User: The target is a bacterial DUF3421 domain-containing protein, possibly one domain of it, and the binder is a 63-residue minibinder.

Target sequence: MWKLSTDICIAMDSPVAGYENNAPGTNKTIPLYIARAKFNGGIHPGKLVYGFGMHIPWGGAEHVCREFEVYVGPVKWVRVKGHEIPLGAVQAGREVDGKLLYVARANFPNGLFLGKAGTHLRKGGSISYQGKEWDVDDYEVLVAE

Starting binder: MNIYDLEGLNWDKLIMVAFILWRRVVAPNVGYESEEYKEANKKFYGADEEELREHIRELLRMQ

Structure prediction before any mutation:
């Protein structure tokens, strides 16, 4: 389900999972892709924006990762609240201490953004946007078909 | 990658292919804040599907 970011074949199978409206410098709605990267001894899912980088939320900030994998395969989203993790949630990574991380998606005024979910996170979900980490308690979790 | 697959890709996928190829062929070592990346962003995000296909074809010829 996860392929190296340099593999051109990901274009055939990677789903568009979110979008950003009127992204700076583009004047377009641009696609967001699901990706994950090693960070601080863990593996963290987040959002990939071609031309702008792969981003993860951590420690109150949005972080750009140079090396990452892209999710390829089917997408199914289950809306949750708080710390709920639906049956069949894709295990996308884990913290350095082993706590599991899942893919989150949440609606923001300027788009539909990707991040991470986990039972240990403050509100359950965490989204990177505008250089910051945003805690969310009403969001979607990626579920395996 | 067969270039004929480009006709089956919508704009969202074409932009992905363009950036993967551009980074591979033109600018393998530049950062997102570089002038090269800023120029690529203007070029690709400013393009429609047919223009993106043409940009991708140019990149494929450079390999």
């Amino acid at each position: 389900m996860w392929k190296l970011s340099t593999d051109i074949c990901i274009a055939m199978d990677s789903p568009v999972a979110g979008y950003e409206n009127n992204a700076p410098g583009t004047n377009k709605t641009i696609p967001l892709y699901i990706a994950r990267a090693k960070f601080n001894g863990g593996i963290h899912p987040g959002k990939l924006v071609y031309g702008f980088g792969m981003h993860i939320p951590w420690g109150g900030a949005e972080h750009v990762c140079r090396e990452f994998e892209v999710y390829v395969g089917p997408v199914k989203w289950v809306r949750v609240k708080g710390h709920e993790i639906p049956l069949g949630a894709v295990q996308a990574g884990r913290e350095v201490d082993g706590k599991l991380l899942y893919v989150a998606r949440a609606n923001f005024p300027n788009g539909l953004f990707l991040g991470k979910a986990g039972t240990h996170l403050r509100k359950g979900g965490s989204i990177s946007y505008q250089g910051k980490e945003w805690d969310v308690d009403d969001y979607e979790v990626l579920v395996a078909e | 990658m067969n270039i004929y697959d480009l006709e089956g890709l919508n704009w969202d996928k074409l932009i992905m292919v363009a950036f993967i190829l551009w980074r591979r062929v033109v600018a393998p070592n530049v950062g997102y804040e570089s002038e090269e990346y800023k120029e690529a962003n203007k070029k690709f995000y400013g393009a429609d599907e047919e223009e993106l296909r043409e940009h991708i074809r140019e990149l494929l010829r450079m390999q």

Where is the site?

Advisor: It spans the target's short helix from I8 to M12, strand residues such as P31, Y33 and F52, and loop residues including K28, Y50, G51 and R66. The binder faces it mainly with its second and third helices. Every structure and binding outcome here is predicted, and none is measured.

User: Is a binder carrying D12L/Y37R going to bind the target worse?

Advisor: Yes, far worse by prediction, so the starting design remains the current lead. Binder D12 rests against target V16 and P31 and makes a backbone hydrogen bond to Y33, while binder Y37 covers target G51. The candidate has no reliable pose, and this pair alone cannot show which edit is responsible.

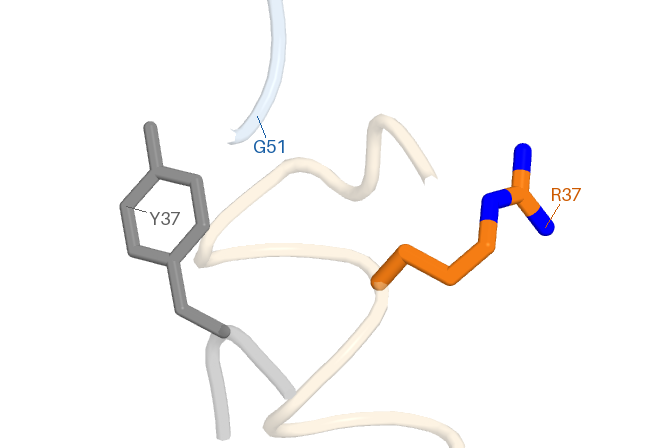
Y37R near target G51, overlaid on the earlier pose, with the old side chain gray, the new one orange and target residues blue. Each close-up shows one of several predicted models, with close polar atoms joined by dashes; a bond that most other predictions lack is treated as absent in the text.

User: Does R23K/A47R leave binding unchanged?

Advisor: No, predicted binding goes down. Binder R23 sits near the like-charged target R66, whereas lysine bonds to that residue's backbone and meets target S5 and T6. However, binder position 47 loses its backbone hydrogen bond to target K28, and binder K13 loses one to target S14. The losses may outweigh the gains.

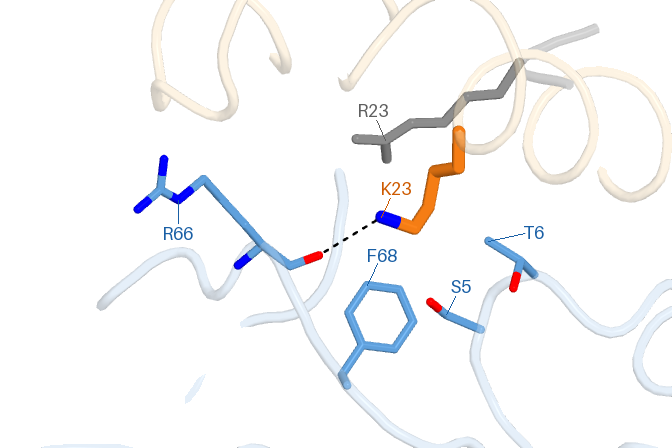
R23K with target S5, T6, R66 and F68.

User: Is the effect of M1L/I20G on affinity positive, negative or null?

Advisor: Negative, in the model, and no dependable pose emerges. Binder M1 only grazes the target, but I20, in the second helix, nestles against target I8, I10 and Y50. Glycine removes that hydrophobic side chain and tends to loosen helices, making it the likelier cause.

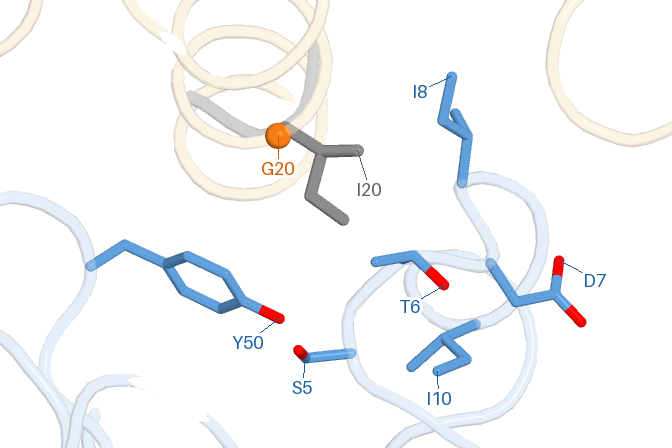
I20G with target I8, I10 and Y50.

User: True or false: Y37M makes the binder weaker.

Advisor: False, it is predicted to become stronger, and this candidate is now the current lead. Methionine lies against target G51 from the third helix, just as tyrosine does, while binder Y45 loses contact with target F52. These contacts do not explain the gain.

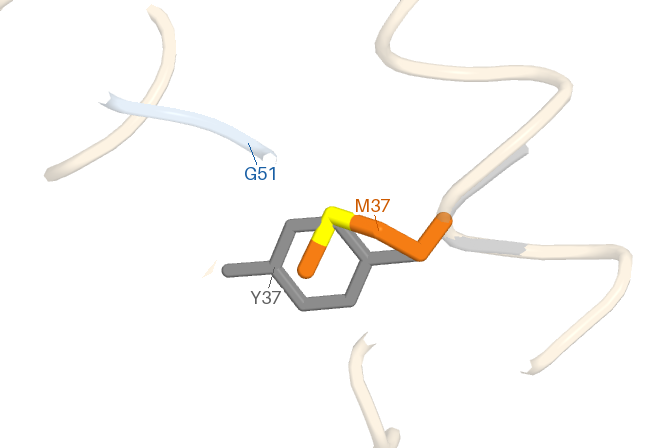
Y37M beside target G51.

User: Is the I3V/L9N candidate a stronger binder?

Advisor: No, it is expected to be much weaker. Binder I3, in the first helix, leans on target A11 and M12, and L9, in a loop, brushes M12. Neither replacement keeps a stable contact, and binder V17 and R24 let go of target I8 and T6. Less hydrophobic bulk may unsettle this end of the binder.

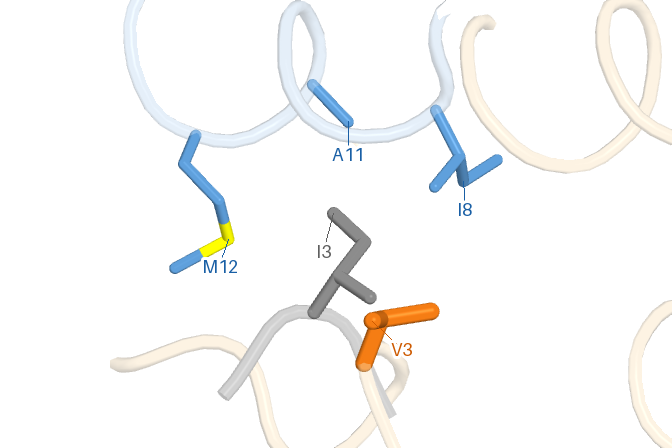
I3V with target I8, A11 and M12.

User: Will N2F/L9F bind worse than the current lead?

Advisor: Yes, the prediction is far worse. Both binder loop residues only skim target M12 beforehand, yet with two phenylalanines the binder cannot be placed reliably. Such light contacts explain little, though the rings might disturb the binder's own fold.

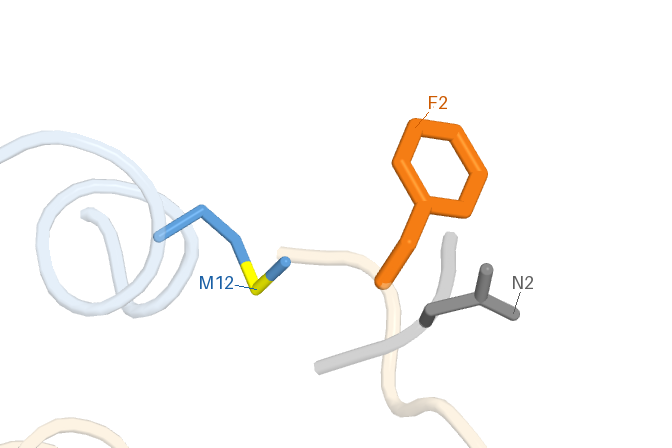
N2F near target M12, overlaid on the earlier pose.

User: Does D12L alone leave binding as it is?

Advisor: No, computed binding drops sharply, with no trustworthy pose. Binder D12, early in the second helix, meets target V16, P31 and Y33. Leucine could in principle make the same backbone hydrogen bond, so aspartate's small size or polarity probably matters. This edit could by itself account for the D12L/Y37R result.

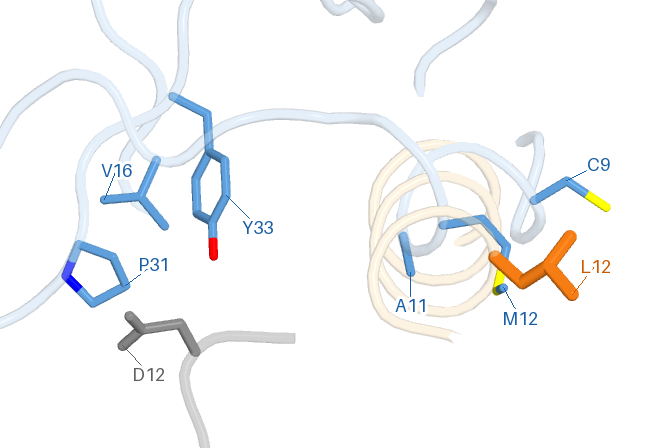
D12L near target V16, P31 and Y33, overlaid on the earlier pose.

User: Is the effect of I3M/Y45W positive, negative or null?

Advisor: Strongly negative, as predicted. Binder position 3 shifts from target A11 toward I8 and C9, retaining M12. In the third helix, tryptophan keeps tyrosine's hydrogen bonds and its contacts with target T26 and I30, but trades packing on Y50 for P31 and F52. Contacts stay plentiful, so they offer no clear explanation.

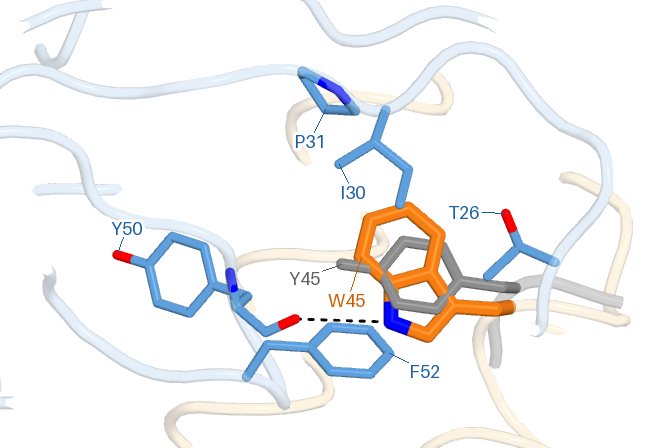
Y45W with target T26, I30, P31, Y50 and F52.

User: True or false: N41G weakens binding.

Advisor: True, the modelled binder is much weaker and has no convincing pose. Binder N41 hydrogen-bonds to the backbone of target G51 and sits against G51 and F52. Glycine has no side chain to do either, and may also destabilize the third helix.

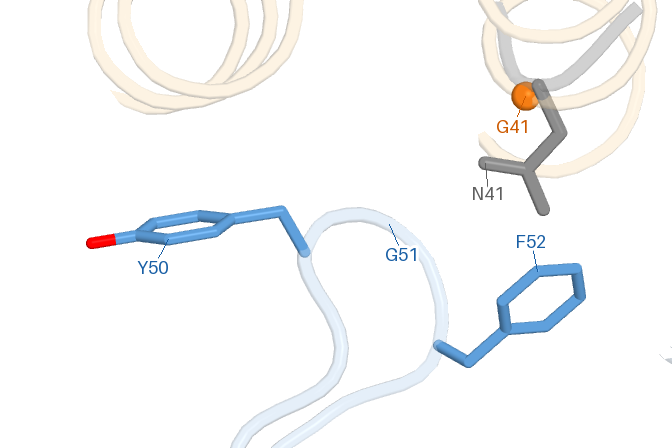
N41G with target Y50, G51 and F52.

User: Does R24K/N41R give a stronger binder?

Advisor: Yes, stronger by prediction, and it becomes the current lead. Binder R41 preserves asparagine's bond to the target G51 backbone and its packing on G51 and F52, while binder K24 gives up arginine's bond to target T6. Arginine is a good hydrogen-bond donor, but no new contact explains the gain, and neither edit can take sole credit.

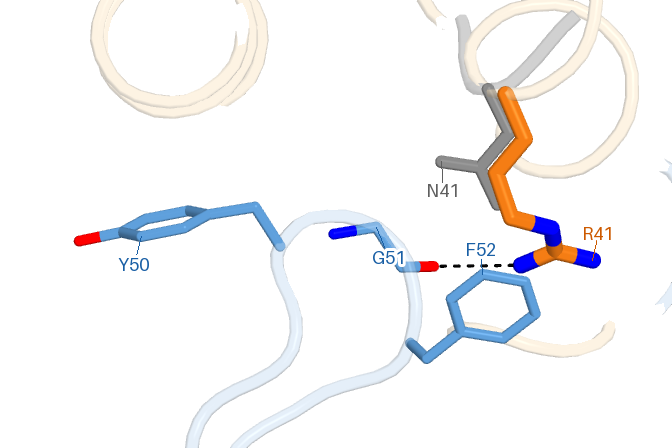
N41R with target Y50, G51 and F52.

User: Is W11Y going to bind worse?

Advisor: Yes, it is computed to bind worse. Binder W11 lies against target K28, which tyrosine hardly reaches. The broader indole ring probably covers lysine's hydrocarbon stem better, and a new contact between binder L9 and target M12 apparently does not compensate.

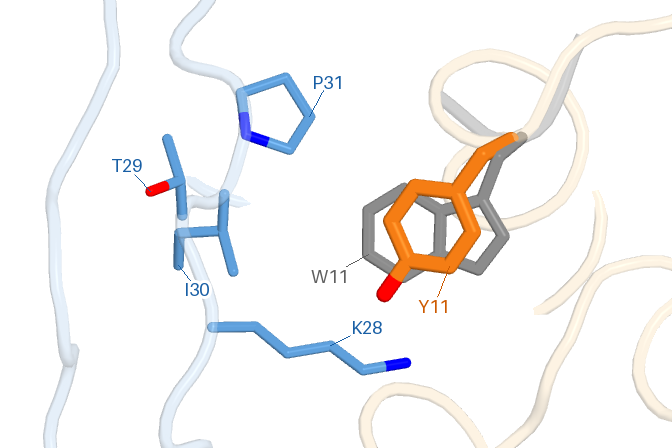
W11Y with target K28, T29, I30 and P31.

User: Is binding unchanged by M37S/G46Y?

Advisor: No, predicted binding falls steeply. Binder Y46 reaches target T26 and N27, where glycine has no lasting contact. But serine at 37 no longer covers target G51, and binder Y32 slips off it too. Uncovering G51 is a plausible cause, though the added ring could also shift the binder.

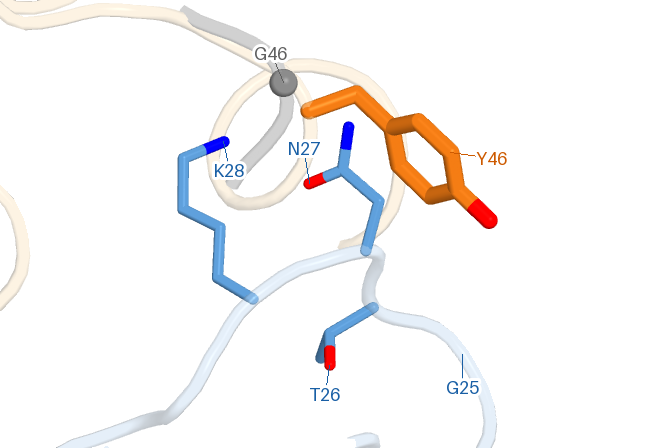
G46Y with target G25, T26, N27 and K28.

User: Is the effect of M1F/M37Y positive, negative or null?

Advisor: Positive, according to the prediction, making this the current lead. Binder M1 just brushes target M12, whereas F1 settles on the hydrophobic I8. Position 37 covers target G51 either way. Binder R23 also gains a salt bridge to target E67 and a bond to the R66 backbone. Since methionine is earlier favored at 37, F1 may supply the gain, but it is not tested alone.

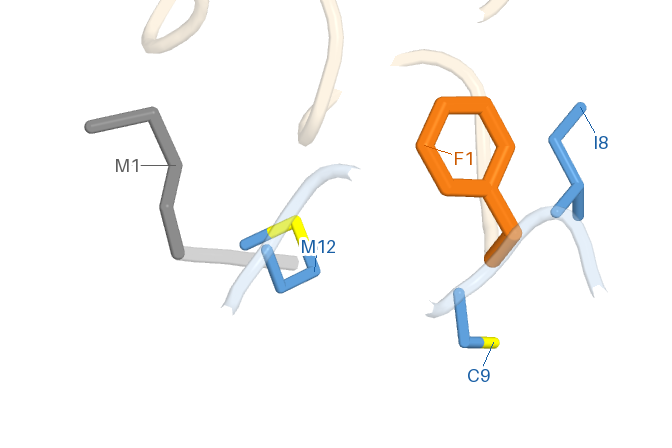
M1F with target I8, C9 and M12, the old binder overlaid on the new pose.

User: True or false: I15E/R23M makes a weaker binder.

Advisor: True, it is expected to be far weaker. Binder position 15 swaps a faint touch on target Y50 for a salt bridge to K28, but binder W11 loses K28 and D12 loses target P31 and Y33. Methionine at 23 meets target Y50 and cannot keep arginine's bonds to R66 and E67. The new salt bridge seems a poor exchange.

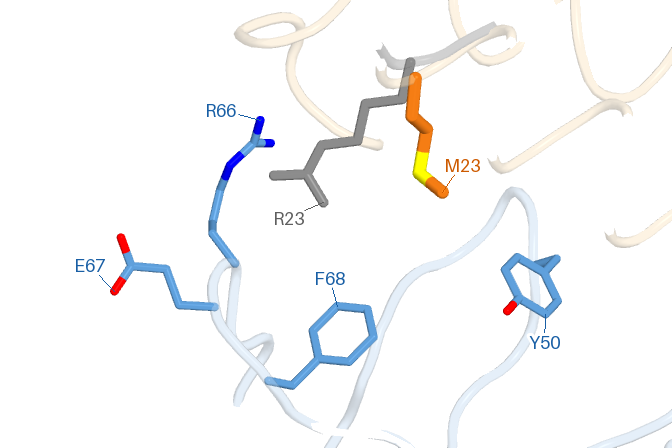
R23M with target Y50, R66, E67 and F68.

User: Is M16Y/Y32Q a stronger binder?

Advisor: No, it is modelled as much weaker, without a credible pose. Binder M16 fits among target I10, A11, Y33 and Y50, where a rigid ring may be too bulky. Binder Y32 spreads from a loop across target G51, F52, G53 and V64, a surface glutamine would probably cover less well. Either edit could be responsible.

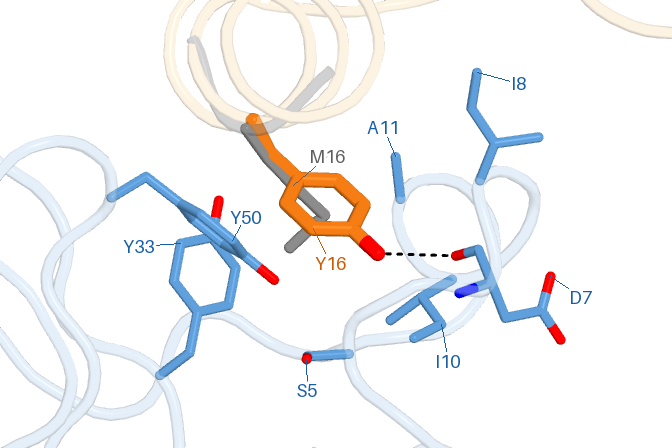
M16Y with target I10, A11, Y33 and Y50.

User: Will P28D/Y32A bind worse?

Advisor: Yes, far worse in the prediction. Binder position 28 loses its slight contact with target R66, and alanine at 32 retains only target F52. The salt bridge from binder R23 to target E67 also disappears. Losing the ring may be costly, and removing proline may loosen the loop.

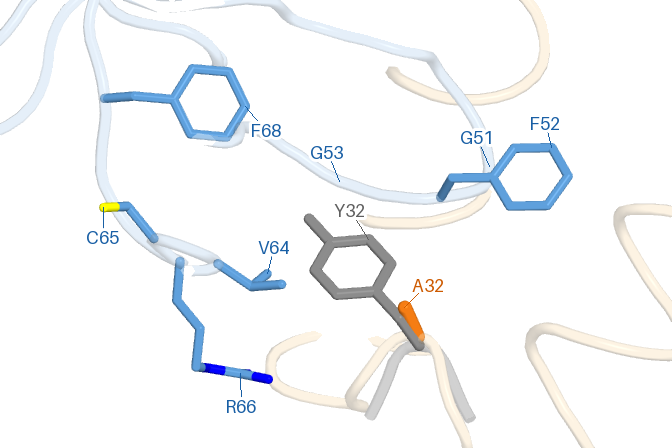
Y32A with target G51, F52, G53 and V64.

User: Does Y32D leave binding unchanged?

Advisor: No, predicted binding goes down. Aspartate only skims target V64 and R66, abandoning tyrosine's packing on G51 through G53. Binder R23 and V30 also lose their bonds to target R66, and R23 its bridge to E67. This isolated edit suggests that the ring both covers the flat, glycine-rich surface and steadies its neighbours.

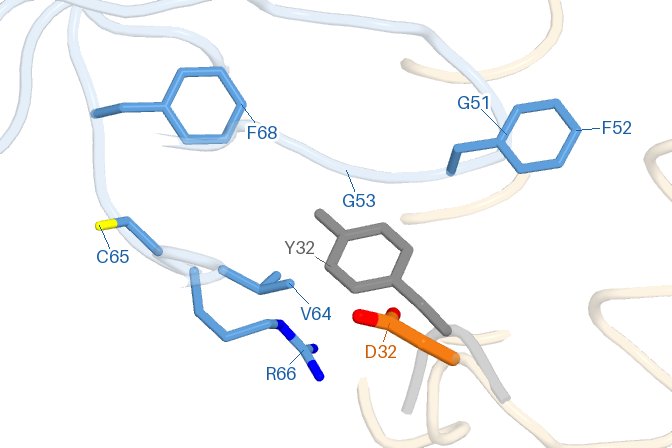
Y32D with target G51, F52, G53, V64 and R66.

User: Which design is best overall?

Advisor: The one carrying M1F/R24K/N41R, with position 37 back to tyrosine. It is predicted to bind far better than the start, with a confidently modelled interface.

Final binder: FNIYDLEGLNWDKLIMVAFILWRKVVAPNVGYESEEYKEARKKFYGADEEELREHIRELLRMQ

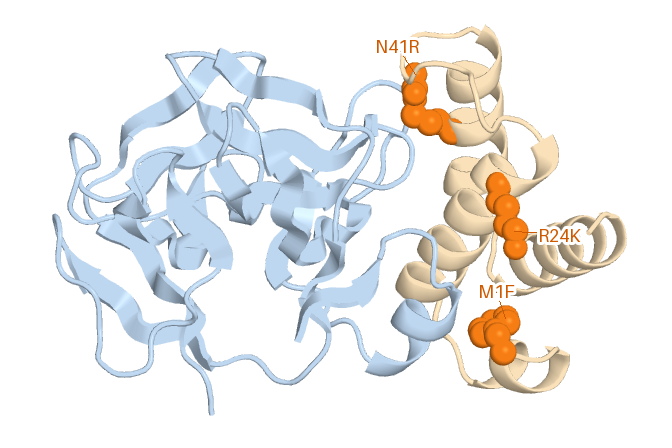
The final complex, with the target pale blue, the binder pale orange and side chains that differ from the start as orange spheres.

User: What does this target want from a binder?

Advisor: The predictions favor hydrophobic side chains against target I8, I10 and Y50, supplied by binder F1, M16, V17, F19, I20 and L21, although none is tested singly. Single edits support tryptophan at binder position 11 against target K28, aspartate at 12 beside target V16 and P31, and tyrosine at 32 over target G51 through G53.

Around target G51, they favor methionine or tyrosine at binder position 37 and a hydrogen-bond donor at 41, with arginine in the best design. That design also keeps binder Y45 against target T26 and I30, and binder R23 paired with target E67.

They disfavor leucine at binder position 12, glycine at 41, aspartate at 32 and tyrosine at 11. Paired edits also counsel against shrinking binder positions 20 or 37, enlarging 16 or 45, or replacing L9. An added ring or salt bridge is not favored when it comes at the cost of established contacts.